Researcher: The target is a lipocalin family protein from Flavobacteriaceae: MKQIIIVLSAFILLSCNQNHKKEDLLGTWDIVSSIDIETGEVEEFPESDEELLAEFKSDSLYLIENSNPTNVFSWRINRDTLFLNEADTVYIKELTADKLVVEYDFIGMIRLELKKRKQ

The starting nanobody, numbered sequentially rather than by an antibody scheme, is: QLQLVESGGGLVQAGGSLRLSCTASGRTNVMGWFRQGPGKEREFVASINGSGSSTYYADSVKGRFTISRDNAKNTLYLQMNSLKSEDTAVYYCAKARHVFGLLSPTDPSNYDVWGKGTRVTVSS

The predicted pose of the binder on its target:
């Protein structure tokens, strides 16, 4: 475990041992940015322009664009890995009360940053 | 306002080959090819990431079609070999809406800029 991770994660040491809980994901998250890791291409999504959301419900994950669901998945979590439709893997790189960073392979590796939406 | 222009369609005998091109007026991210045959709905053919390093194909075209890109020319290609009559369609190039929206590259609703299409006719 890196020294910086331990210091920055003092309040979430239990999550740093890769024991992420399902309830920590539940709710609505704004998608803030995406990065194509191979090219370094970045897209940023200011909250004032378009609504790009990930909504974790107990049995379904919805990707939403401007109030329209674009994708629906079943989901479960095992340690640092989120499984969609029991097949696609999404790696949780950071999860705090208000920040989620994931990486997944879709025609190359993508990193998403999400911010918890206040309800 | 990005524009996409396809070219290279035409009449070809079954078993033959064609190469389609799609020239973009500016820089693009993930790109795809779709097609619409007579009396059919628009269907996914192939997609490629921004660098061209990763690709994805519909099962019906795997091994026969190759998607590629030349970013210096802002041009996307579809090399179509071993053509069959069922490949007869109008072929469209498209730009993905967002990099993240690629969890379903086969869904045309994840693409927000479309070309006018180029017609491919495969005769038997």
């Amino acid at each position: 475990m890196k020294q910086i991770i331990i210091v920055l994660s003092a309040f979430i040491l239990l999550s740093c041992n890769q024991n992420h809980k399902k309830e920590d994901l539940l709710g609505t998250w704004d998608i803030v940015s995406s990065i194509d890791i191979e090219t370094g291409e970045v897209e940023e999504f200011p909250e004032s322009d378009e609504e790009l959301l990930a909504e974790f419900k107990s049995d379904s994950l919805y990707l939403i664009e401007n109030s329209n669901p674009t994708n629906v998945f079943s989901w479960r979590i095992n340690r640092d890995t989120l499984f969609l439709n029991e097949a696609d893997t999404v790696y949780i790189k950071e999860l705090t009360a208000d920040k989620l960073v994931v990486e997944y392979d879709f025609i190359g590796m993508i990193r998403l940053e999400l911010k918890k939406r206040k309800q | 306002q990005l524009q996409l222009v396809e070219s290279g369609g035409g009449l070809v005998q079954a078993g033959g080959s064609l190469r389609l091109s799609c020239t973009a007026s500016g820089r693009t991210n993930v790109m795809g090819w779709f097609r619409q045959g007579p009396g059919k709905e628009r269907e996914f053919v192939a997609s490629i990431n921004g660098s061209g390093s990763s690709t994805y194909y519909a099962d019906s075209v795997k091994g026969r079609f190759t998607i590629s890109r030349d970013n210096a020319k802002n041009t996307l290609y579809l090399q179509m070999n071993s053509l069959k009559s069922e490949d007869t369609a109008v072929y469209y190039c498209a730009k993905a809406r967002h990099v993240f929206g690629l969890l379903s590259p086969t869904d045309p609703s994840n693409y927000d800029v479309w070309g006018k299409g180029t017609r491919v006719t495969v005769s038997s």

Modeller: All structures and binding effects here are predicted from modelled interfaces, not measured.

Researcher: The first step changes binder isoleucine 48 to alanine and histidine 98 to arginine. Ile48 grazes target Ile107, and His98 rests on target Phe45 and Leu52. Is the binder stickier?

Modeller: No, it is predicted to be about equally sticky, so the parent sequence, the best so far, stays. Arg98 forms a salt bridge with target Glu43 and a backbone hydrogen bond to target Tyr104, perhaps only offsetting the lost packing.

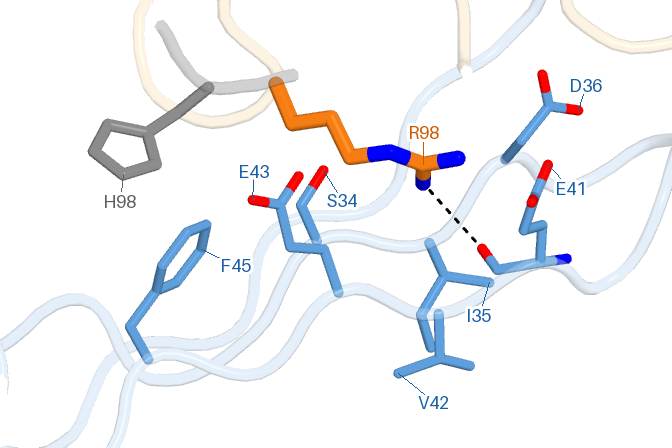
Histidine 98 to arginine near target Glu43 and Phe45, with the old side chain gray, the new orange and target residues blue. Here and below, any dashes link polar atoms that lie close in one sampled model; the text goes by what most predictions agree on, which may be fewer bonds.

Researcher: Next come asparagine 29 to arginine, histidine 98 to arginine and leucine 103 to phenylalanine. On the target, Asn29 skims Glu41 and Glu43, His98 meets Phe45 and Leu52, and Leu103 meets Phe73. Which way, if any, does binding move?

Modeller: Upward in the prediction, and all three carry forward. Arg29 hydrogen-bonds to target Ser34 and pairs with Glu43, Arg98 pairs with target Glu50, and Phe103 covers target Leu84, Asp88, Val90 and Tyr104. Positive charge plausibly suits this acidic surface, though no substitution is isolated.

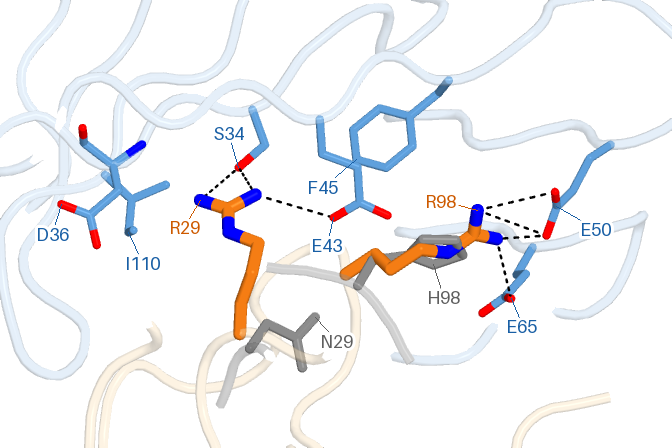
Histidine 98 and asparagine 29 to arginine, near target Ser34, Glu43 and Glu50.

Researcher: Does returning phenylalanine 103 to leucine, on that same patch, leave affinity intact?

Modeller: Yes, predicted affinity is intact, and the parent sequence stays. Leu103 keeps only target Tyr104, and binder Val99 leaves target Leu52. The ring seems dispensable, pointing to the arginines for the earlier gain.

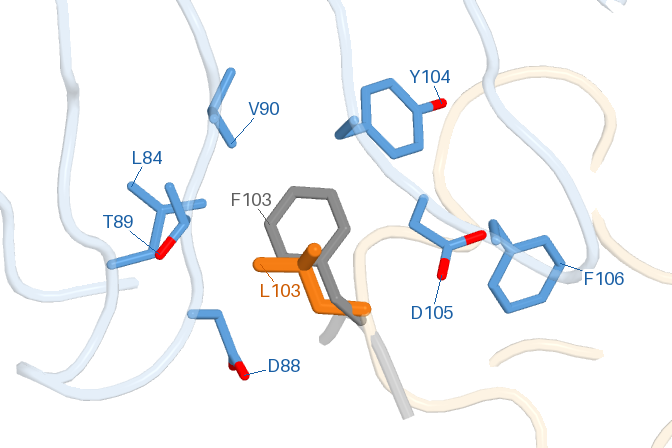
Phenylalanine 103 to leucine, near target Leu84, Val90 and Tyr104.

Researcher: Take glycine 101 to asparagine and leucine 102 to threonine. Gly101 brushes target Leu63, Asn71 and Phe73; Leu102 leans on target Phe73. Which way does affinity shift?

Modeller: Predicted affinity rises, and both are kept. Asn101 makes a backbone hydrogen bond to target Asn71, while Thr102 only skims target Asn71 and Phe106. Binder Ser54 gains a hydrogen bond to target Glu38. The polar contacts may outweigh the lost packing.

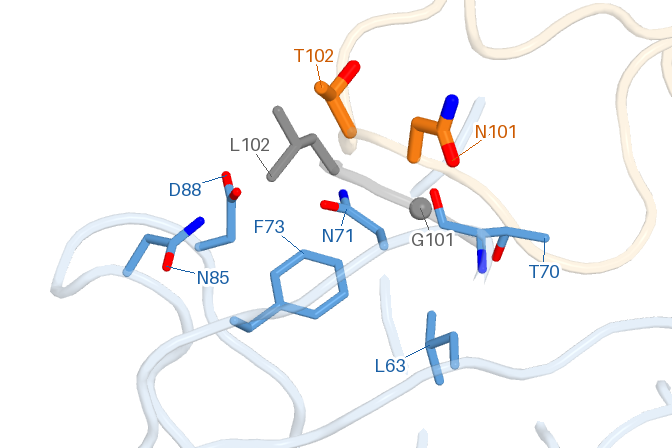
Glycine 101 to asparagine and leucine 102 to threonine, near target Asn71 and Phe73.

Researcher: Do threonine 102 to tyrosine and serine 104 to tryptophan weaken binding? Both old residues lightly touch target Phe106.

Modeller: Yes, predicted binding weakens, so neither stays. Tyr102 lies against target Asn71, Trp104 hardly engages, and binder Ser54 loses its hydrogen bond. The added bulk seems to buy little.

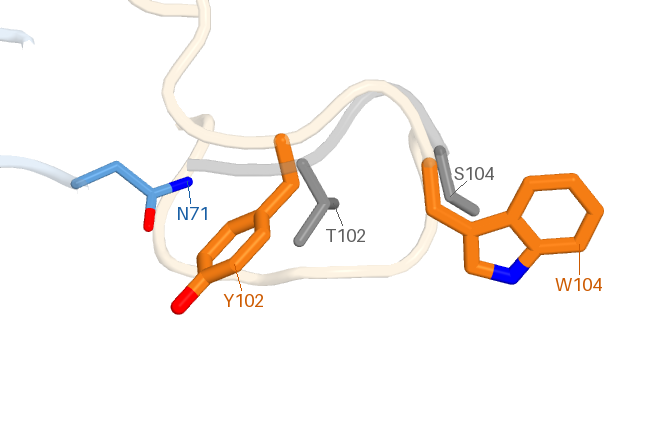
Threonine 102 to tyrosine and serine 104 to tryptophan, with target Asn71.

Researcher: Consider arginine 29 to asparagine and threonine 102 to leucine. Arg29 holds target Ser34 and Glu43, while Thr102 makes only glancing contact. Does the binder stick better?

Modeller: No, modelled binding is worse, and both are dropped. Leu102 reaches target Phe73, Leu84 and Tyr104, but the pose shifts, Asn29 has no stable partner, and binder Asn101 loses its backbone bond. The extra packing apparently cannot repay those losses.

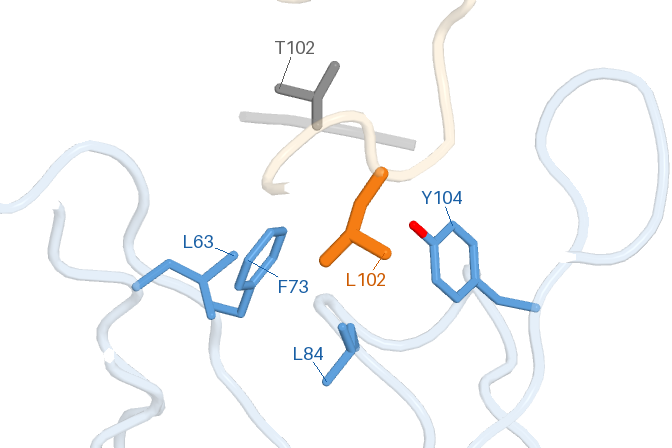
Threonine 102 to leucine near target Phe73, Leu84 and Tyr104, with the old binder overlaid on the new pose.

Researcher: Do glycine 50 to tryptophan and valine 99 to proline make it stickier? Gly50 grazes target Glu41; Val99 contacts target Leu52 and Leu63.

Modeller: No, less sticky by prediction, so the parent sequence stands. Trp50 rests on target Glu41 and Pro99 on target Ile31 and Leu52, while binder Ser54 loses its hydrogen bond. Removing glycine and adding proline may strain the backbone.

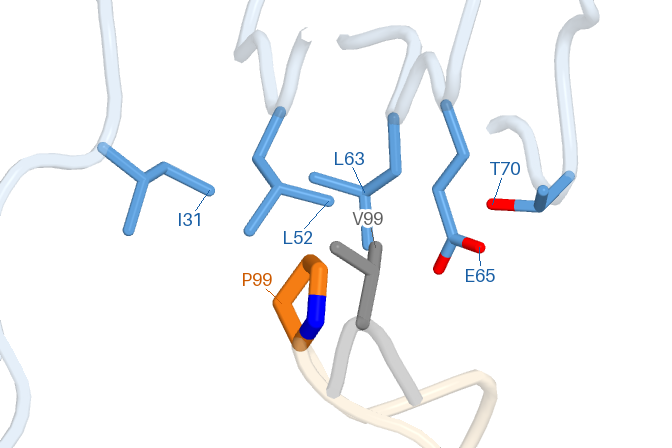
Valine 99 to proline, near target Ile31, Leu52 and Leu63.

Researcher: Phenylalanine 103 to leucine comes up again, with the ring now touching target Phe73, Leu84, Asp88, Val90 and Tyr104. Where does binding move, if anywhere?

Modeller: Upward, as computed, and leucine is kept. It retains target Asp88 and Tyr104, while binder Phe100 takes over target Phe73 and Leu84. The smaller residue may make room for that ring. Since it was neutral earlier, the benefit seems to depend on binder Asn101 and Thr102.

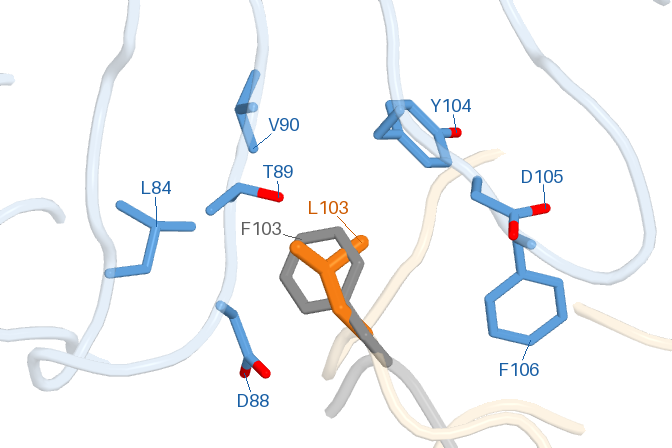
Phenylalanine 103 to leucine, near target Leu84, Asp88 and Tyr104.

Researcher: Now tyrosine 56 to aspartate, arginine 98 to glycine and phenylalanine 100 to tyrosine. Tyr56 touches target Ile107, Arg98 pairs with target Glu43 and Glu50, and Phe100 sits among target Leu63, Phe73, Leu84 and Tyr104. Is affinity intact?

Modeller: No, predicted affinity drops sharply, and none is kept. No reliable pose emerges, so lost charge pairing and a hydroxyl in a greasy site are only possible explanations.

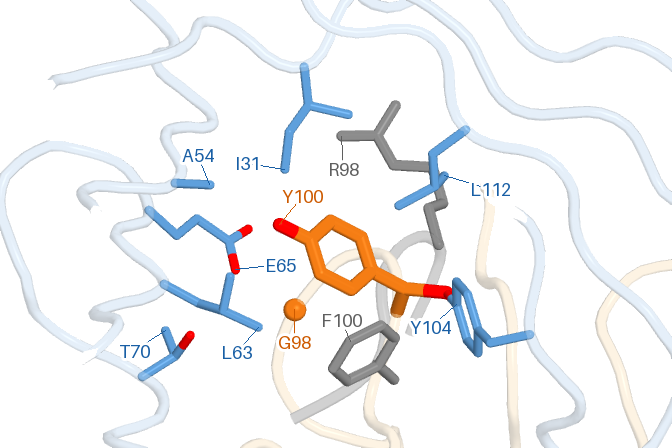
Phenylalanine 100 to tyrosine and arginine 98 to glycine, with target Leu63, Glu65 and Tyr104.

Researcher: Predict the direction for serine 53 to alanine, arginine 98 to phenylalanine and phenylalanine 100 to leucine. Ser53 hydrogen-bonds to target Glu38; the others sit as just described.

Modeller: Downward; affinity is expected to drop, so these are discarded. Ala53 loses the hydrogen bond, Phe98 meets target Ser34, Phe45 and Leu52 without salt bridges, and Leu100 moves to target Phe106. Both lost polar contacts and displaced packing could contribute.

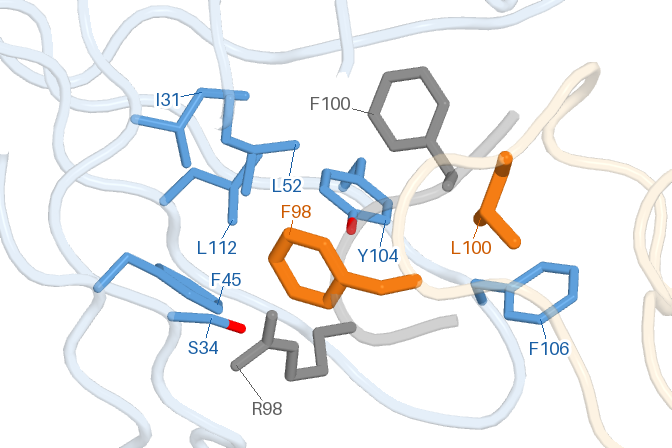
Arginine 98 to phenylalanine and phenylalanine 100 to leucine, near target Phe45, Leu52 and Phe106.

Researcher: Do valine 30 to isoleucine and threonine 106 to proline weaken binding? Val30 touches target Phe106 and Ile107; binder Thr106 has no lasting contact.

Modeller: No, they strengthen predicted binding and join the parent sequence. Ile30 rests on target Phe106, Pro106 stays unengaged, and binder Arg98 switches its salt bridges to target Glu51 and Glu65. Proline might stiffen the loop, but the contacts give no clear explanation.

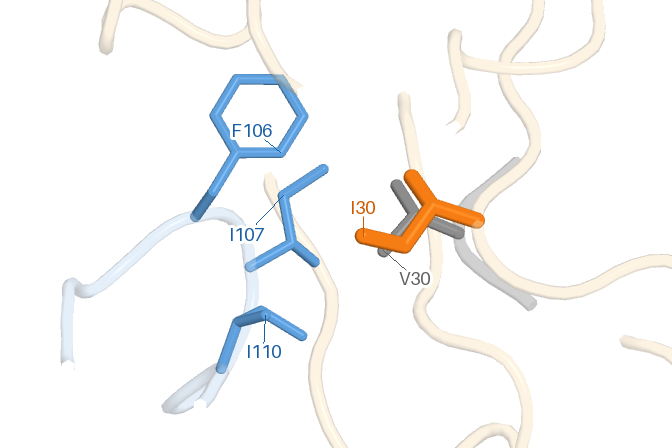
Valine 30 to isoleucine, near target Phe106 and Ile107.

Researcher: Does isoleucine 30 to asparagine, at that contact with target Phe106, make it stick better?

Modeller: No, computed binding worsens, and isoleucine stays. Asn30 touches target Ile107 instead. A polar amide probably suits this hydrophobic loop poorly.

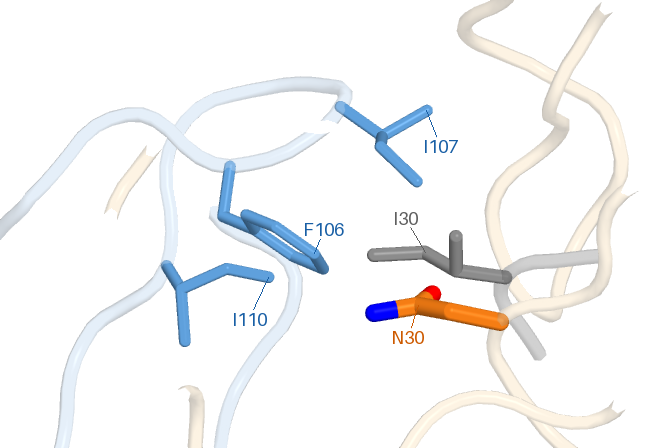
Isoleucine 30 to asparagine, near target Phe106 and Ile107.

Researcher: What about arginine 98 to tyrosine and valine 99 to phenylalanine? Besides its salt bridges, Arg98 lies on target Phe45 and Leu52; Val99 meets target Ile31 and Leu112. Stickier?

Modeller: No, far less sticky in the prediction, so neither stays. Tyr98 touches target Glu43 and Phe45 without salt bridges, while Phe99 adds target Leu63. Lost charge is a plausible cause, though crowding at 99 could matter too.

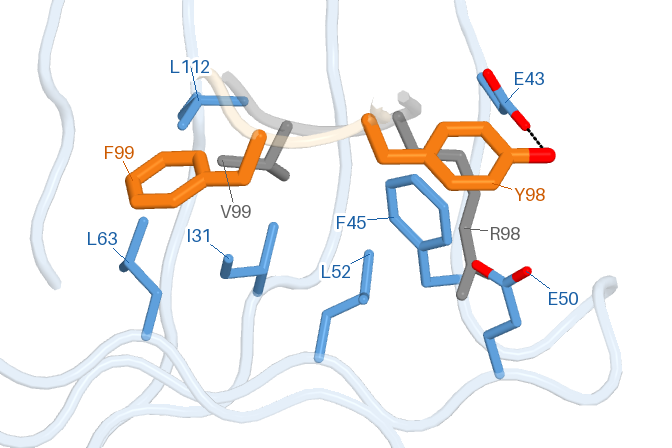
Arginine 98 to tyrosine and valine 99 to phenylalanine, near target Ile31, Phe45 and Leu63.

Researcher: This step changes isoleucine 30 to tryptophan, isoleucine 48 to methionine and phenylalanine 100 to valine. Ile30 contacts target Phe106, Ile48 skims target Ile107, and Phe100 meets target Phe73, Leu84 and Tyr104. Which way, if any, does binding go?

Modeller: Steeply downward, as modelled, and all are dropped. Without a dependable pose, I can only suggest too much bulk at 30 or too little at 100.

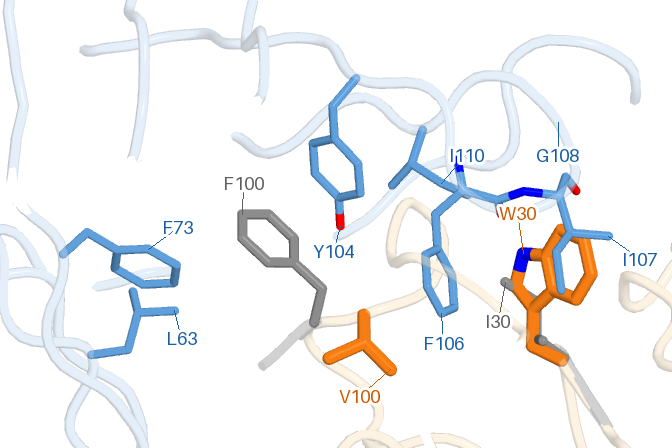
Phenylalanine 100 to valine and isoleucine 30 to tryptophan, overlaid on the earlier pose near target Phe73 and Phe106.

Researcher: Do asparagine 49 to phenylalanine, serine 51 to glutamine and asparagine 110 to leucine leave affinity intact? Asn49 touches target Ile107, Ser51 brushes target Glu38 and Thr39, and Asn110 meets target Phe106.

Modeller: No, predicted affinity falls greatly, and the parent sequence stays. The binder cannot be placed with confidence; larger residues may crowd these target loops.

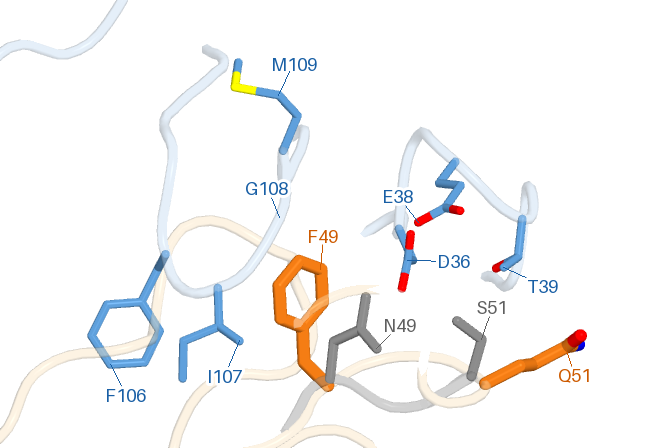
Asparagine 49 to phenylalanine and serine 51 to glutamine, overlaid on the earlier pose near target Glu38 and Ile107.

Researcher: Do isoleucine 30 to tryptophan, phenylalanine 100 to serine and leucine 103 to histidine weaken binding? Ile30 and Phe100 sit as before, and Leu103 touches target Asp88, Tyr104 and Phe106.

Modeller: Yes, severely in the prediction, so none is kept. No trustworthy pose results, but two hydrophobic contacts turning polar could hurt, as could the bulky tryptophan.

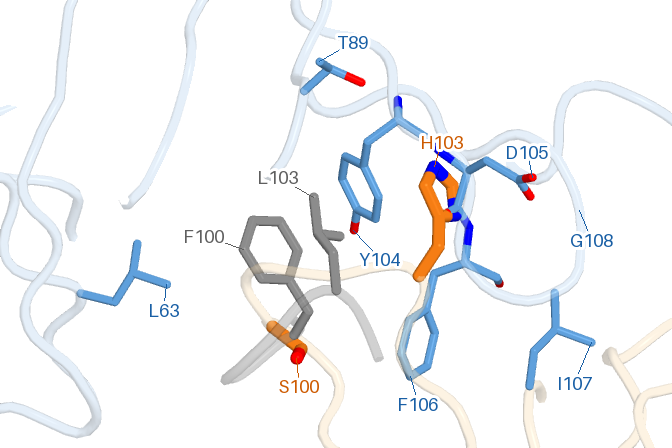
Leucine 103 to histidine and phenylalanine 100 to serine, overlaid on the earlier pose near target Tyr104 and Phe106.

Researcher: Which design is best overall?

Modeller: The one carrying Arg29, Ile30, Arg98, Asn101, Thr102 and Pro106, predicted to bind far better than the start: QLQLVESGGGLVQAGGSLRLSCTASGRTRIMGWFRQGPGKEREFVASINGSGSSTYYADSVKGRFTISRDNAKNTLYLQMNSLKSEDTAVYYCAKARRVFNTLSPPDPSNYDVWGKGTRVTVSS

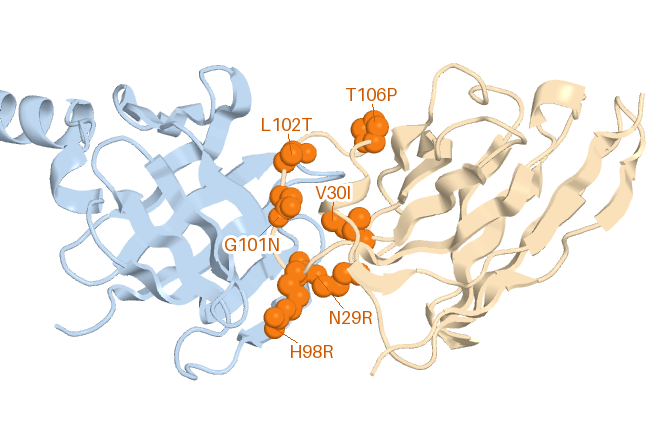
The final complex, with the target pale blue, the binder pale orange and changed side chains as orange spheres.

Researcher: What does this target want from a binder?

Modeller: The predictions favor hydrophobic packing flanked by positive charge. Binder Phe100 supplies a ring against target Phe73, Leu84 and Tyr104, and Val99 a compact side chain against target Ile31 and Leu112. Binder Ile30, Leu103 and Pro105 give target Phe106 moderately sized nonpolar partners. Binder arginines 27, 29, 97 and 98 pair with target glutamates, while Ser53 hydrogen-bonds to target Glu38, and Asn101 to target Thr70 and Asn71.

They disfavor polar asparagine at binder position 30. With less certainty, because the substitutions came in groups, they also favor keeping Arg29, Arg98 and Phe100, and avoiding large aromatics at 30, 49 and 50.